Q: The target is peptidyl-tRNA hydrolase: MKQVIAARTDIGMGQGKLAAQVAHASLNAYEYTDDRAVRRWKDEGQTKVVVKVGSERELYERSEEAKRAGLPTGLISDAGRTQLEPGTPTALAIGPAPDADVDQITGDLSLF

The starting binder is a nanobody, numbered sequentially along its chain: EVQLVESGGGLVQPGGSLRLSCAASGFRSSPYYGAWFRQAPGKEREGVSGINTGSGDTYYADSVKGRFTISSDNAKNTVYLQMNSLRPEDTAVYYCARIYMNNYGFLKPIFYNYWGKGTLVTVSS

Co-folded model of the target and the binder:
């Protein structure tokens, strides 16, 4: 069981903002995950991996792919309290789910 | 399993009213942003209204402002859309959707993870 969080590297988020967006995405996807899967993930140490994506389009594409696969997802946007335009997607969490299932969506992305 | 179920659709004459309900089950007990979307035949799904169930803040598409009212009953885990002064152009399948998190005010379908199956609203003479 793992959760993978894809974070944008192309939009110049400061380190604190990036960290907060990753945390929002992680918690958002957790909220959509059934209790049995959450229990397994917690028992395994709540494994999280942060990976890179280079564009808004790639976040949208991966989000839709994960949803079609029936995986928990959390696509996070900026609320307009920074230099980013409101509604700008910044991070996407997928899972928690079995490692193989998450890897089908994110396995080609580089570690952050 | 988590589910969203819309109800309250039907056939109504122009100028009439309908109240849509979105009942949720299996979701965690957390504040959420509940939204209504609609899709007319041959058109893209568009945002209608949204509510932050924590703060009570509401948002409306320009085409429905003053005619539609969104509300929530957190005890029943239900979001409502009161539709007044209905017009033929309001004819669509209406979907409820929800997202957890602080993504307030964005009626873009891509951000919503859970969707109902839809309820048909037909406004015709």
């Amino acid at each position: 069981m793992k959760q993978v969080i894809a974070a944008r590297t192309d939009i110049g988020m400061g380190q604190g903002k990036l960290a907060a967006q990753v945390a929002h995405a992680s918690l958002n996807a957790y909220e959509y995950t059934d209790d049995r899967a959450v229990r397994r993930w917690k028992d395994e140490g709540q494994t999280k991996v942060v990976v890179k994506v280079g564009s808004e389009r790639e976040l949208y594409e991966r989000s839709e792919e994960a949803k079609r696969a029936g995986l928990p997802t959390g696509l996070i946007s900026d609320a307009g309290r920074t230099q980013l335009e409101p509604g700008t997607p910044t991070a996407l969490a997928i899972g928690p789910a079995p490692d193989a299932d998450v890897d089908q969506i994110t396995g080609d992305l580089s570690l952050f | 399993e988590v589910q969203l179920v819309e109800s309250g659709g039907g056939l109504v004459q122009p100028g009439g009213s309908l109240r849509l309900s979105c009942a949720a089950s299996g979701f965690r007990s957390s504040p959420y942003y509940g939204a209504w979307f609609r899709q007319a035949p041959g058109k893209e799904r568009e945002g209608v209204s949204g509510i932050n169930t924590g703060s009570g803040d509401t948002y409306y598409a320009d085409s429905v402002k003053g005619r539609f009212t969104i509300s929530s009953d957190n005890a029943k885990n239900t979001v409502y859309l009161q539709m007044n002064s209905l017009r033929p152009e309001d004819t669509a399948v209406y979907y409820c959707a929800r997202i957890y998190m602080n993504n307030y005010g964005f009626l873009k379908p891509i951000f919503y993870n859970y969707w109902g199956k839809g309820t048909l609203v037909t406004v015709s003479s």

A: Every structure and effect described here comes from computational prediction, with no binding measured.

Q: What happens with I99→E and N113→Q, both in the binder's CDR3?

A: Predicted affinity decreases, and the complex cannot be modelled reliably. In the starting design, I99 only grazes the target's N28, Y32 and L75, while N113 rests against target Y32 and hydrogen-bonds to T73. The changes add a charge and lengthen an amide side chain, but their effects cannot be separated. The starting design remains the reference, the best so far.

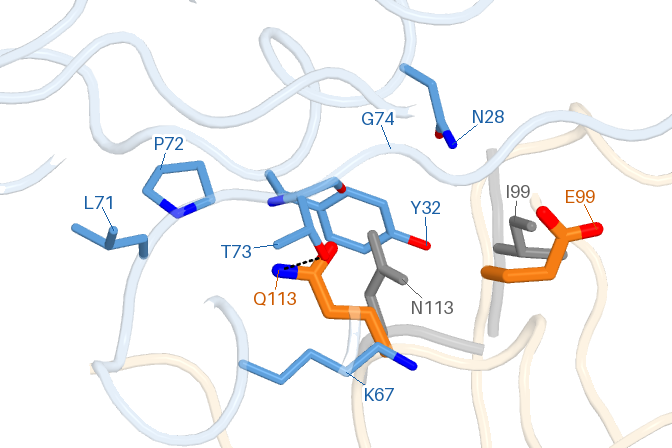
N113→Q and I99→E near target N28, Y32 and T73, with old side chains in gray, new ones in orange and target residues in blue. In every panel, a dashed line is a polar contact in that particular model; the discussion ignores those that don't recur across predictions.

Q: How about K108→E with F111→I, also in CDR3?

A: The pair decreases predicted affinity and leaves the binding position uncertain. K108 has only marginal contact with the target's Y60 and G87, whereas F111 lies against its L75, I76, S77 and P89. Isoleucine may cover that largely nonpolar patch less well than a flat ring, though the charge reversal could also matter.

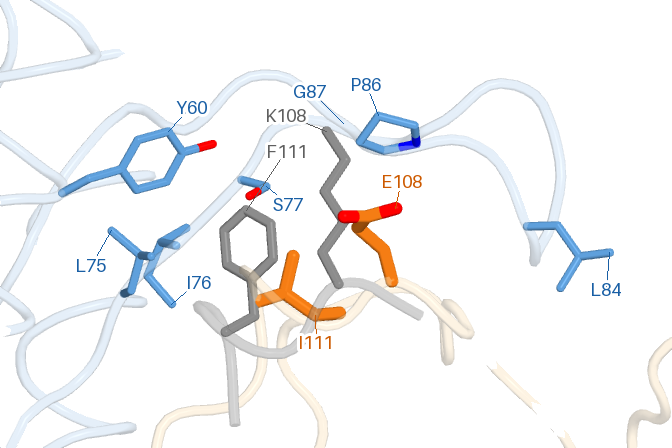
F111→I and K108→E beside target Y60, L75, I76 and S77.

Q: And I99→G with F111→Y?

A: Again predicted affinity decreases, with no dependable model of the complex. Glycine removes the side chain at 99 and may loosen the loop. Tyrosine keeps the ring at 111 but brings a hydroxyl to the patch around target L75. Either could be responsible.

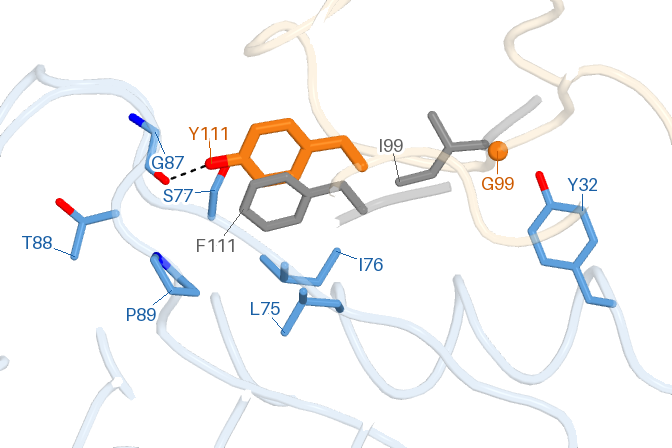
F111→Y and I99→G near target Y32, L75, I76 and P89.

Q: What does I99→D do together with M101→Y?

A: It decreases predicted affinity, and no clear arrangement emerges. The flexible M101 fits against the target's H24, N28 and I76, where a rigid ring may be harder to accommodate. Aspartate also puts a charge in place of the nonpolar I99, so the cause is unresolved.

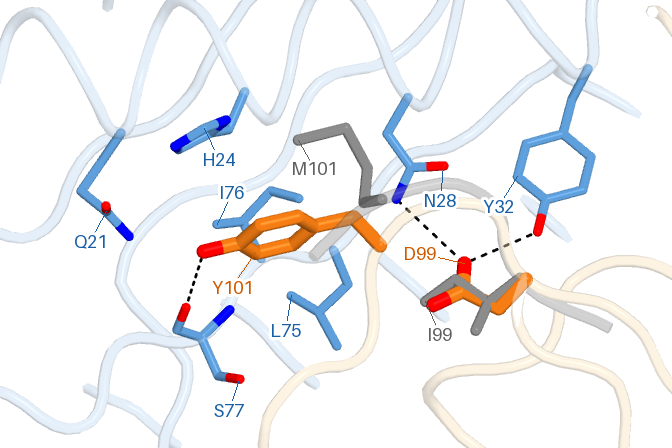
M101→Y and I99→D near target H24, N28 and I76.

Q: Suppose N113→Q is paired with Y100→L in CDR3?

A: Predicted affinity is essentially unchanged. Y100 leans on the target's E31 and Y32, and its backbone hydrogen-bonds to N28 and Y32. Leucine instead contacts target L27, N28 and E31. Q113 keeps the bonds to target T73 and reaches the backbone of L71, but leaves Y32. The binder's F27 and R98 pick up target Y32, while M101 loses target I76. Gains and losses appear to cancel, and the reference stays.

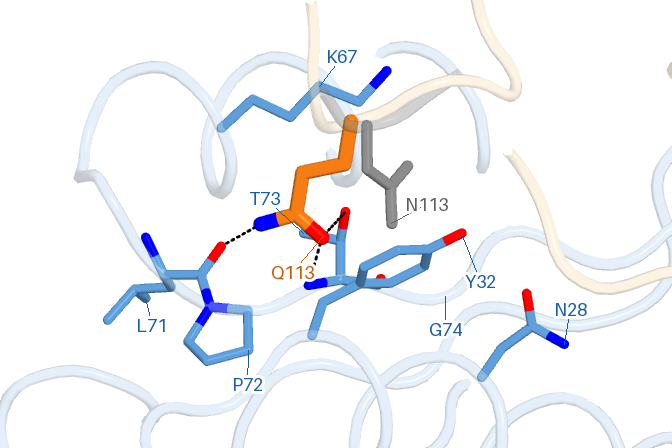
N113→Q beside target Y32, L71 and T73.

Q: What about R28→K in CDR1, with Y100→P, Y104→W and N113→S in CDR3?

A: Predicted affinity increases, making this candidate the reference. K28 preserves arginine's contacts with target E31 and T33 and its salt bridge to D35, and adds Y30. P100 sits against target N28, E31 and Y32 without tyrosine's backbone bonds, and may stiffen the loop. W104 reaches target A79, where tyrosine had no lasting contact. S113 keeps asparagine's partners.

Nearby, the binder's S29 and R98 gain hydrogen bonds to target E31 and Y32 respectively, while M101 loses target I76. No single change can be credited.

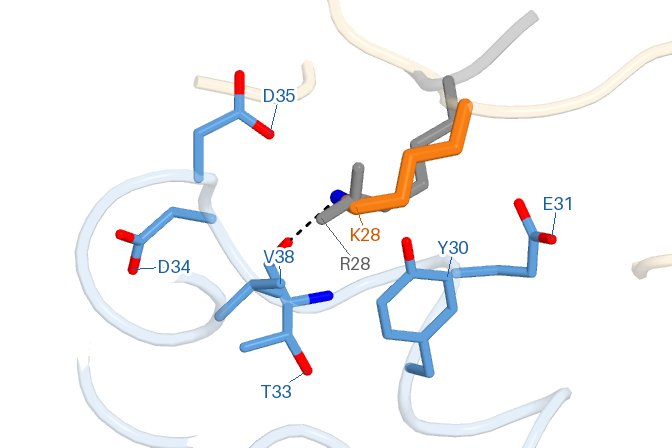
R28→K beside target Y30, E31, T33 and D35.

Q: What follows from F111→E alone?

A: A large decrease in predicted affinity, with no trustworthy placement of the binder. In the reference, F111 covers the target's L75, S77 and P89. Glutamate would replace that ring with a charge that prefers water, which suggests this patch needs nonpolar cover.

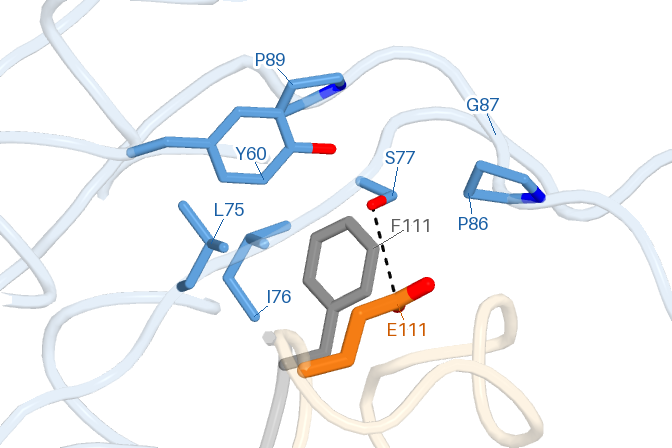
F111→E near target L75, S77 and P89.

Q: And F106→Y with F111→G, both in CDR3?

A: Predicted affinity decreases sharply, and the complex becomes uncertain. F106, which touches the target's P86, gains only a hydroxyl, while position 111 loses its whole side chain. Uncovering target L75 is the likelier cause, although this candidate does not isolate it.

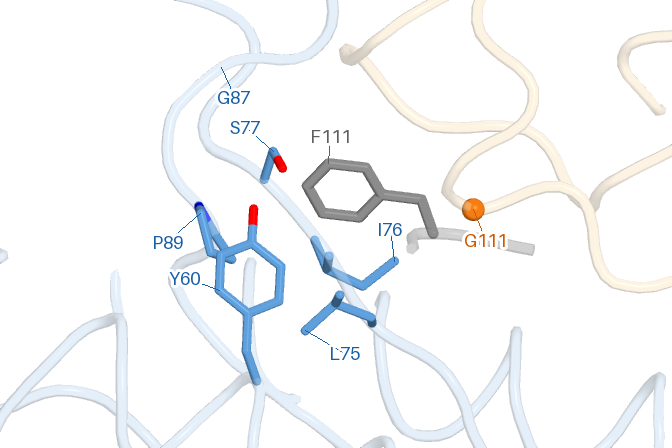
F111→G near target L75, S77 and P89.

Q: How does F27→R in CDR1 fare alongside P100→S, N103→I and G105→H in CDR3?

A: The set brings a steep decrease in predicted affinity and no reliable complex. F27 rests on target Y32, and P100 on N28, E31 and Y32. N103 touches target I76 and hydrogen-bonds to the backbone of L75 and S77, which an isoleucine side chain cannot do. Histidine adds bulk where G105 skims target S77. Any of these could contribute.

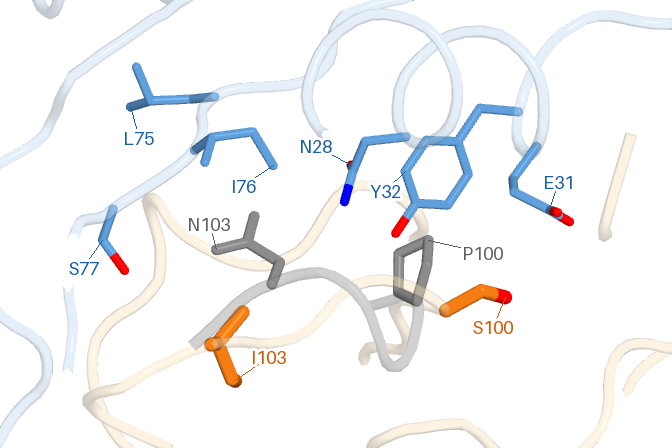
N103→I and P100→S, laid onto the reference's pose, near target N28, Y32, L75 and S77.

Q: What does K108→Y do by itself?

A: It increases predicted affinity and is carried into the new reference. Lysine only brushes the target's E85 and P86, whereas tyrosine settles against P86. Aromatic rings pair well with proline's ring, which plausibly explains the gain. The binder's framework residue E1 also comes near target D34, a pairing of like charges that is unlikely to help.

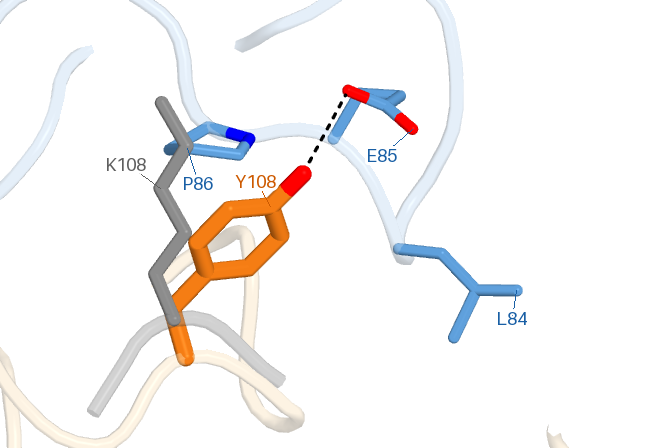
K108→Y beside target L84, E85 and P86.

Q: What about the binder changes K28→R and Y32→P in CDR1, S55→D in CDR2 and W104→P in CDR3?

A: There is a large decrease in predicted affinity. R28 actually reaches more of the target, including D34, D35 and V38. But W104 spans target D78, A79 and Q83, and proline retains only A79. The binder's N102 loses target H24 and N28, and S113 loses its bond to the target's T73 backbone, despite new contacts from binder M101 and Y114.

Binder positions 32 and 55 have no steady target contact before or after. The lost tryptophan surface or proline-altered loops may explain the result.

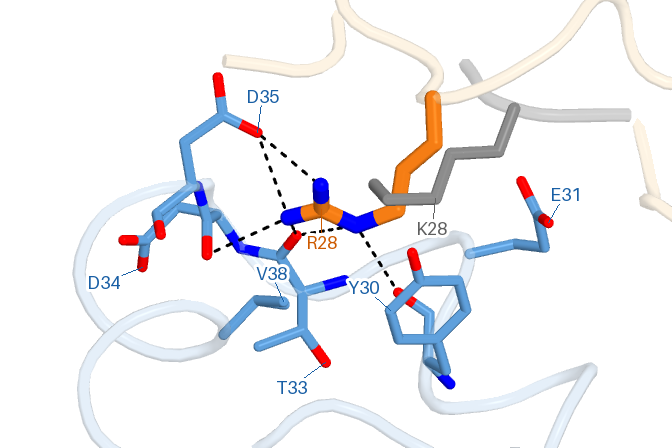
K28→R beside target Y30, E31, D34 and D35.

Q: And S113→Q on its own?

A: Predicted affinity decreases. Serine touches the target's Y32 and T73 and hydrogen-bonds to the T73 backbone. Glutamine keeps these, adds target K67 and P72, and bonds to the L71 backbone and T73 side chain. The binder's N102 also gains a bond to target H24, and E1 leaves target D34. The contacts look better, so they do not explain the decrease.

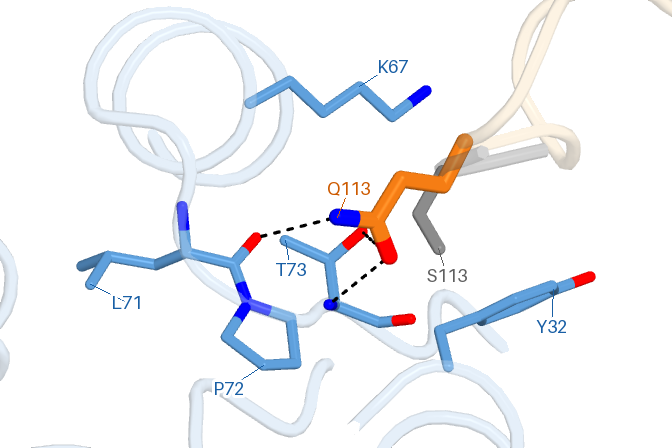
S113→Q beside target Y32, K67, L71, P72 and T73.

Q: What if S113→Q comes with P100→I, W104→D and G105→Y?

A: Predicted affinity decreases greatly, and the binder has no well-defined position. The changes remove the proline against target N28 and E31, and put an acid where W104 meets the target's acidic D78. A bulky ring also replaces G105, which has no steady target contact. Repulsion and a reshaped loop are both possible, but unseparated.

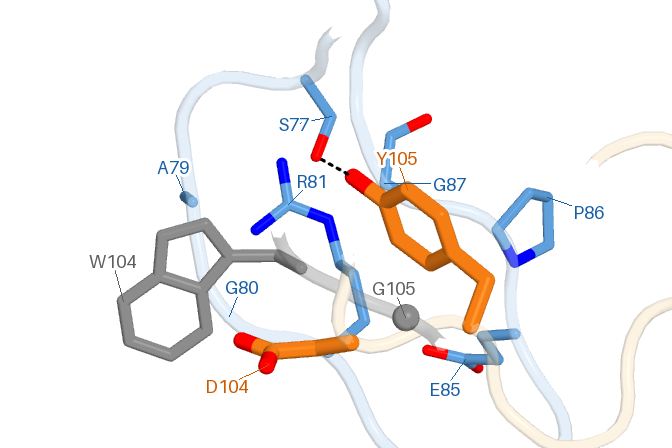
W104→D and G105→Y near target S77, A79, G80 and P86.

Q: How does S113→T compare?

A: This change decreases predicted affinity. Threonine keeps target Y32 and the bond to the T73 backbone, and also bonds to the T73 side chain. The binder's N102 and Y114 gain bonds to the backbone of target H24 and Y32, E1 leaves target D34, and K28 loses its backbone bond to target E31. These mixed shifts offer no clear explanation.

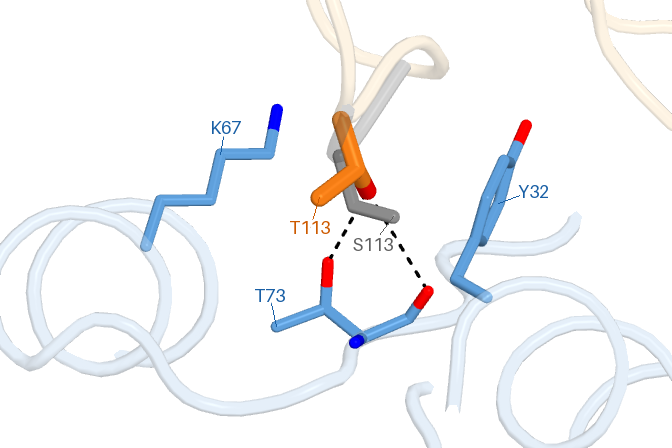
S113→T beside target Y32, K67 and T73.

Q: And N103→T with S113→Y?

A: Together they increase predicted affinity, and both join the reference. T103 retains contact with target I76 and the bond to the S77 backbone, giving up the one to L75. Y113 leaves target T73 to lie against Y32, L71 and P72, and hydrogen-bonds to the G70 backbone. The binder's K28 gains a bond to the backbone of target E31. Tyrosine's broad ring and polar tip seem to suit this surface, though T103 may share the credit.

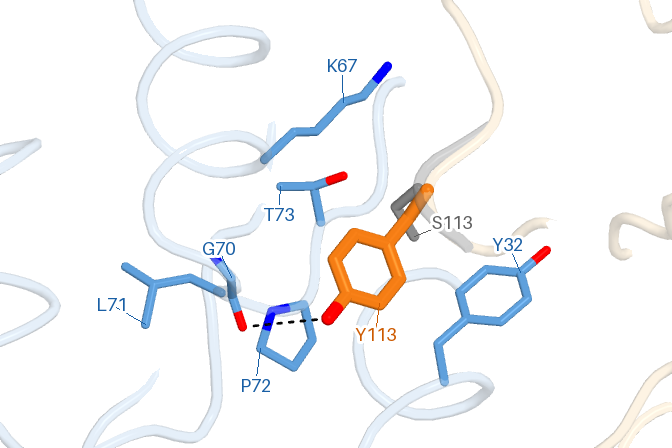
S113→Y beside target Y32, G70, L71 and P72.

Q: What comes of Y113→N with Y114→V, at the end of CDR3?

A: A decrease in predicted affinity. Asparagine still touches target Y32 and bonds to the L71 backbone and T73, but loses P72 and G70. Valine, like Y114, contacts target Y32. The binder's K28 trades its bond to the target's E31 backbone for a salt bridge with D35. Losing aromatic surface is a plausible cause, without showing which ring matters more.

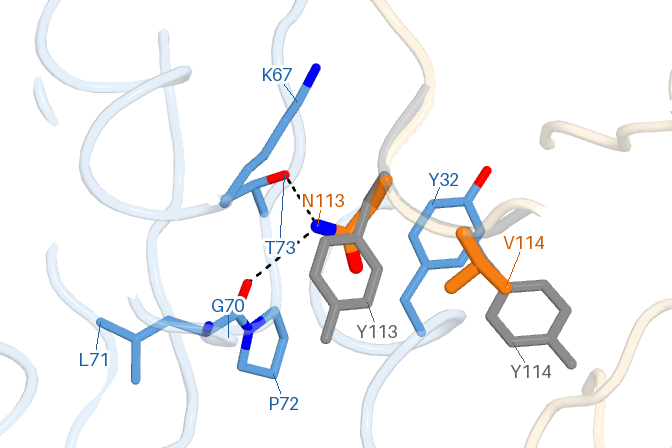
Y113→N and Y114→V beside target Y32, G70, L71, P72 and T73.

Q: What does I99→K do alone?

A: Predicted affinity decreases substantially, and no convincing complex forms in the model. I99 makes only glancing contact with the target's N28 and Y32, too little to explain this. Since candidates with glutamate, aspartate or glycine here also lose a defined position, albeit with other changes, isoleucine may support the shape of CDR3.

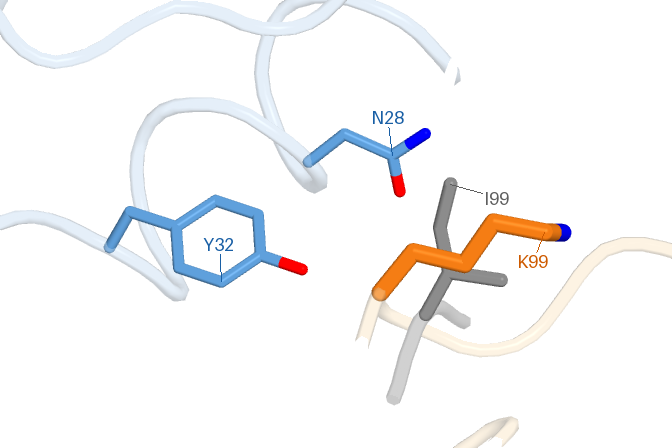
I99→K near target N28 and Y32.

Q: Which design is best overall?

A: The one carrying R28→K, Y100→P, N103→T, Y104→W, K108→Y and N113→Y. Its predicted affinity is far above the starting design's, although the modelled interface is only moderately certain.

Its sequence is: EVQLVESGGGLVQPGGSLRLSCAASGFKSSPYYGAWFRQAPGKEREGVSGINTGSGDTYYADSVKGRFTISSDNAKNTVYLQMNSLRPEDTAVYYCARIPMNTWGFLYPIFYYYWGKGTLVTVSS

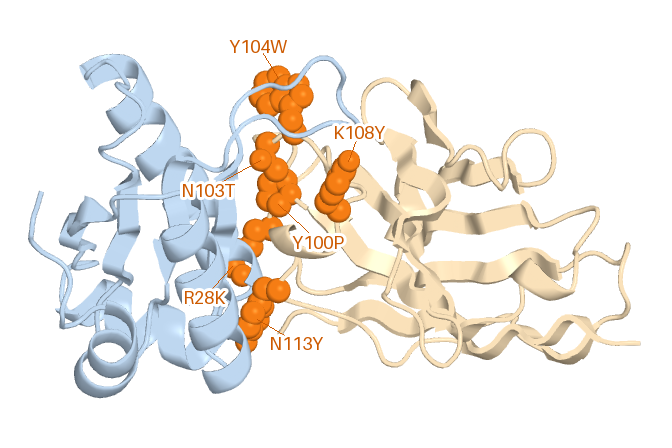
The whole final complex, with the target in pale blue, the binder in pale orange and side chains that differ from the start as orange spheres.

Q: What does this target want from a binder?

A: The predictions favor a CDR3 that lays aromatic rings over the target's nonpolar patches. The clearest cases are binder F111 on target L75, S77 and P86, and binder Y108 on target P86. With less direct evidence, they favor W104 across target D78, A79 and Q83, and Y113 and Y114 around target Y32.

In the model, binder P100 and CDR1 residues F27, K28 and S29 hold the target helix around E31. Small polar side chains supply hydrogen bonds, from binder N102 to target H24 and N28, and from binder T103 to the target's S77 backbone.

The predictions argue for keeping the nonpolar I99 and the phenylalanine at 111, and against charges at either position. They also disfavor glutamine or threonine in place of serine at 113, where extra hydrogen bonds bring no increase in predicted affinity.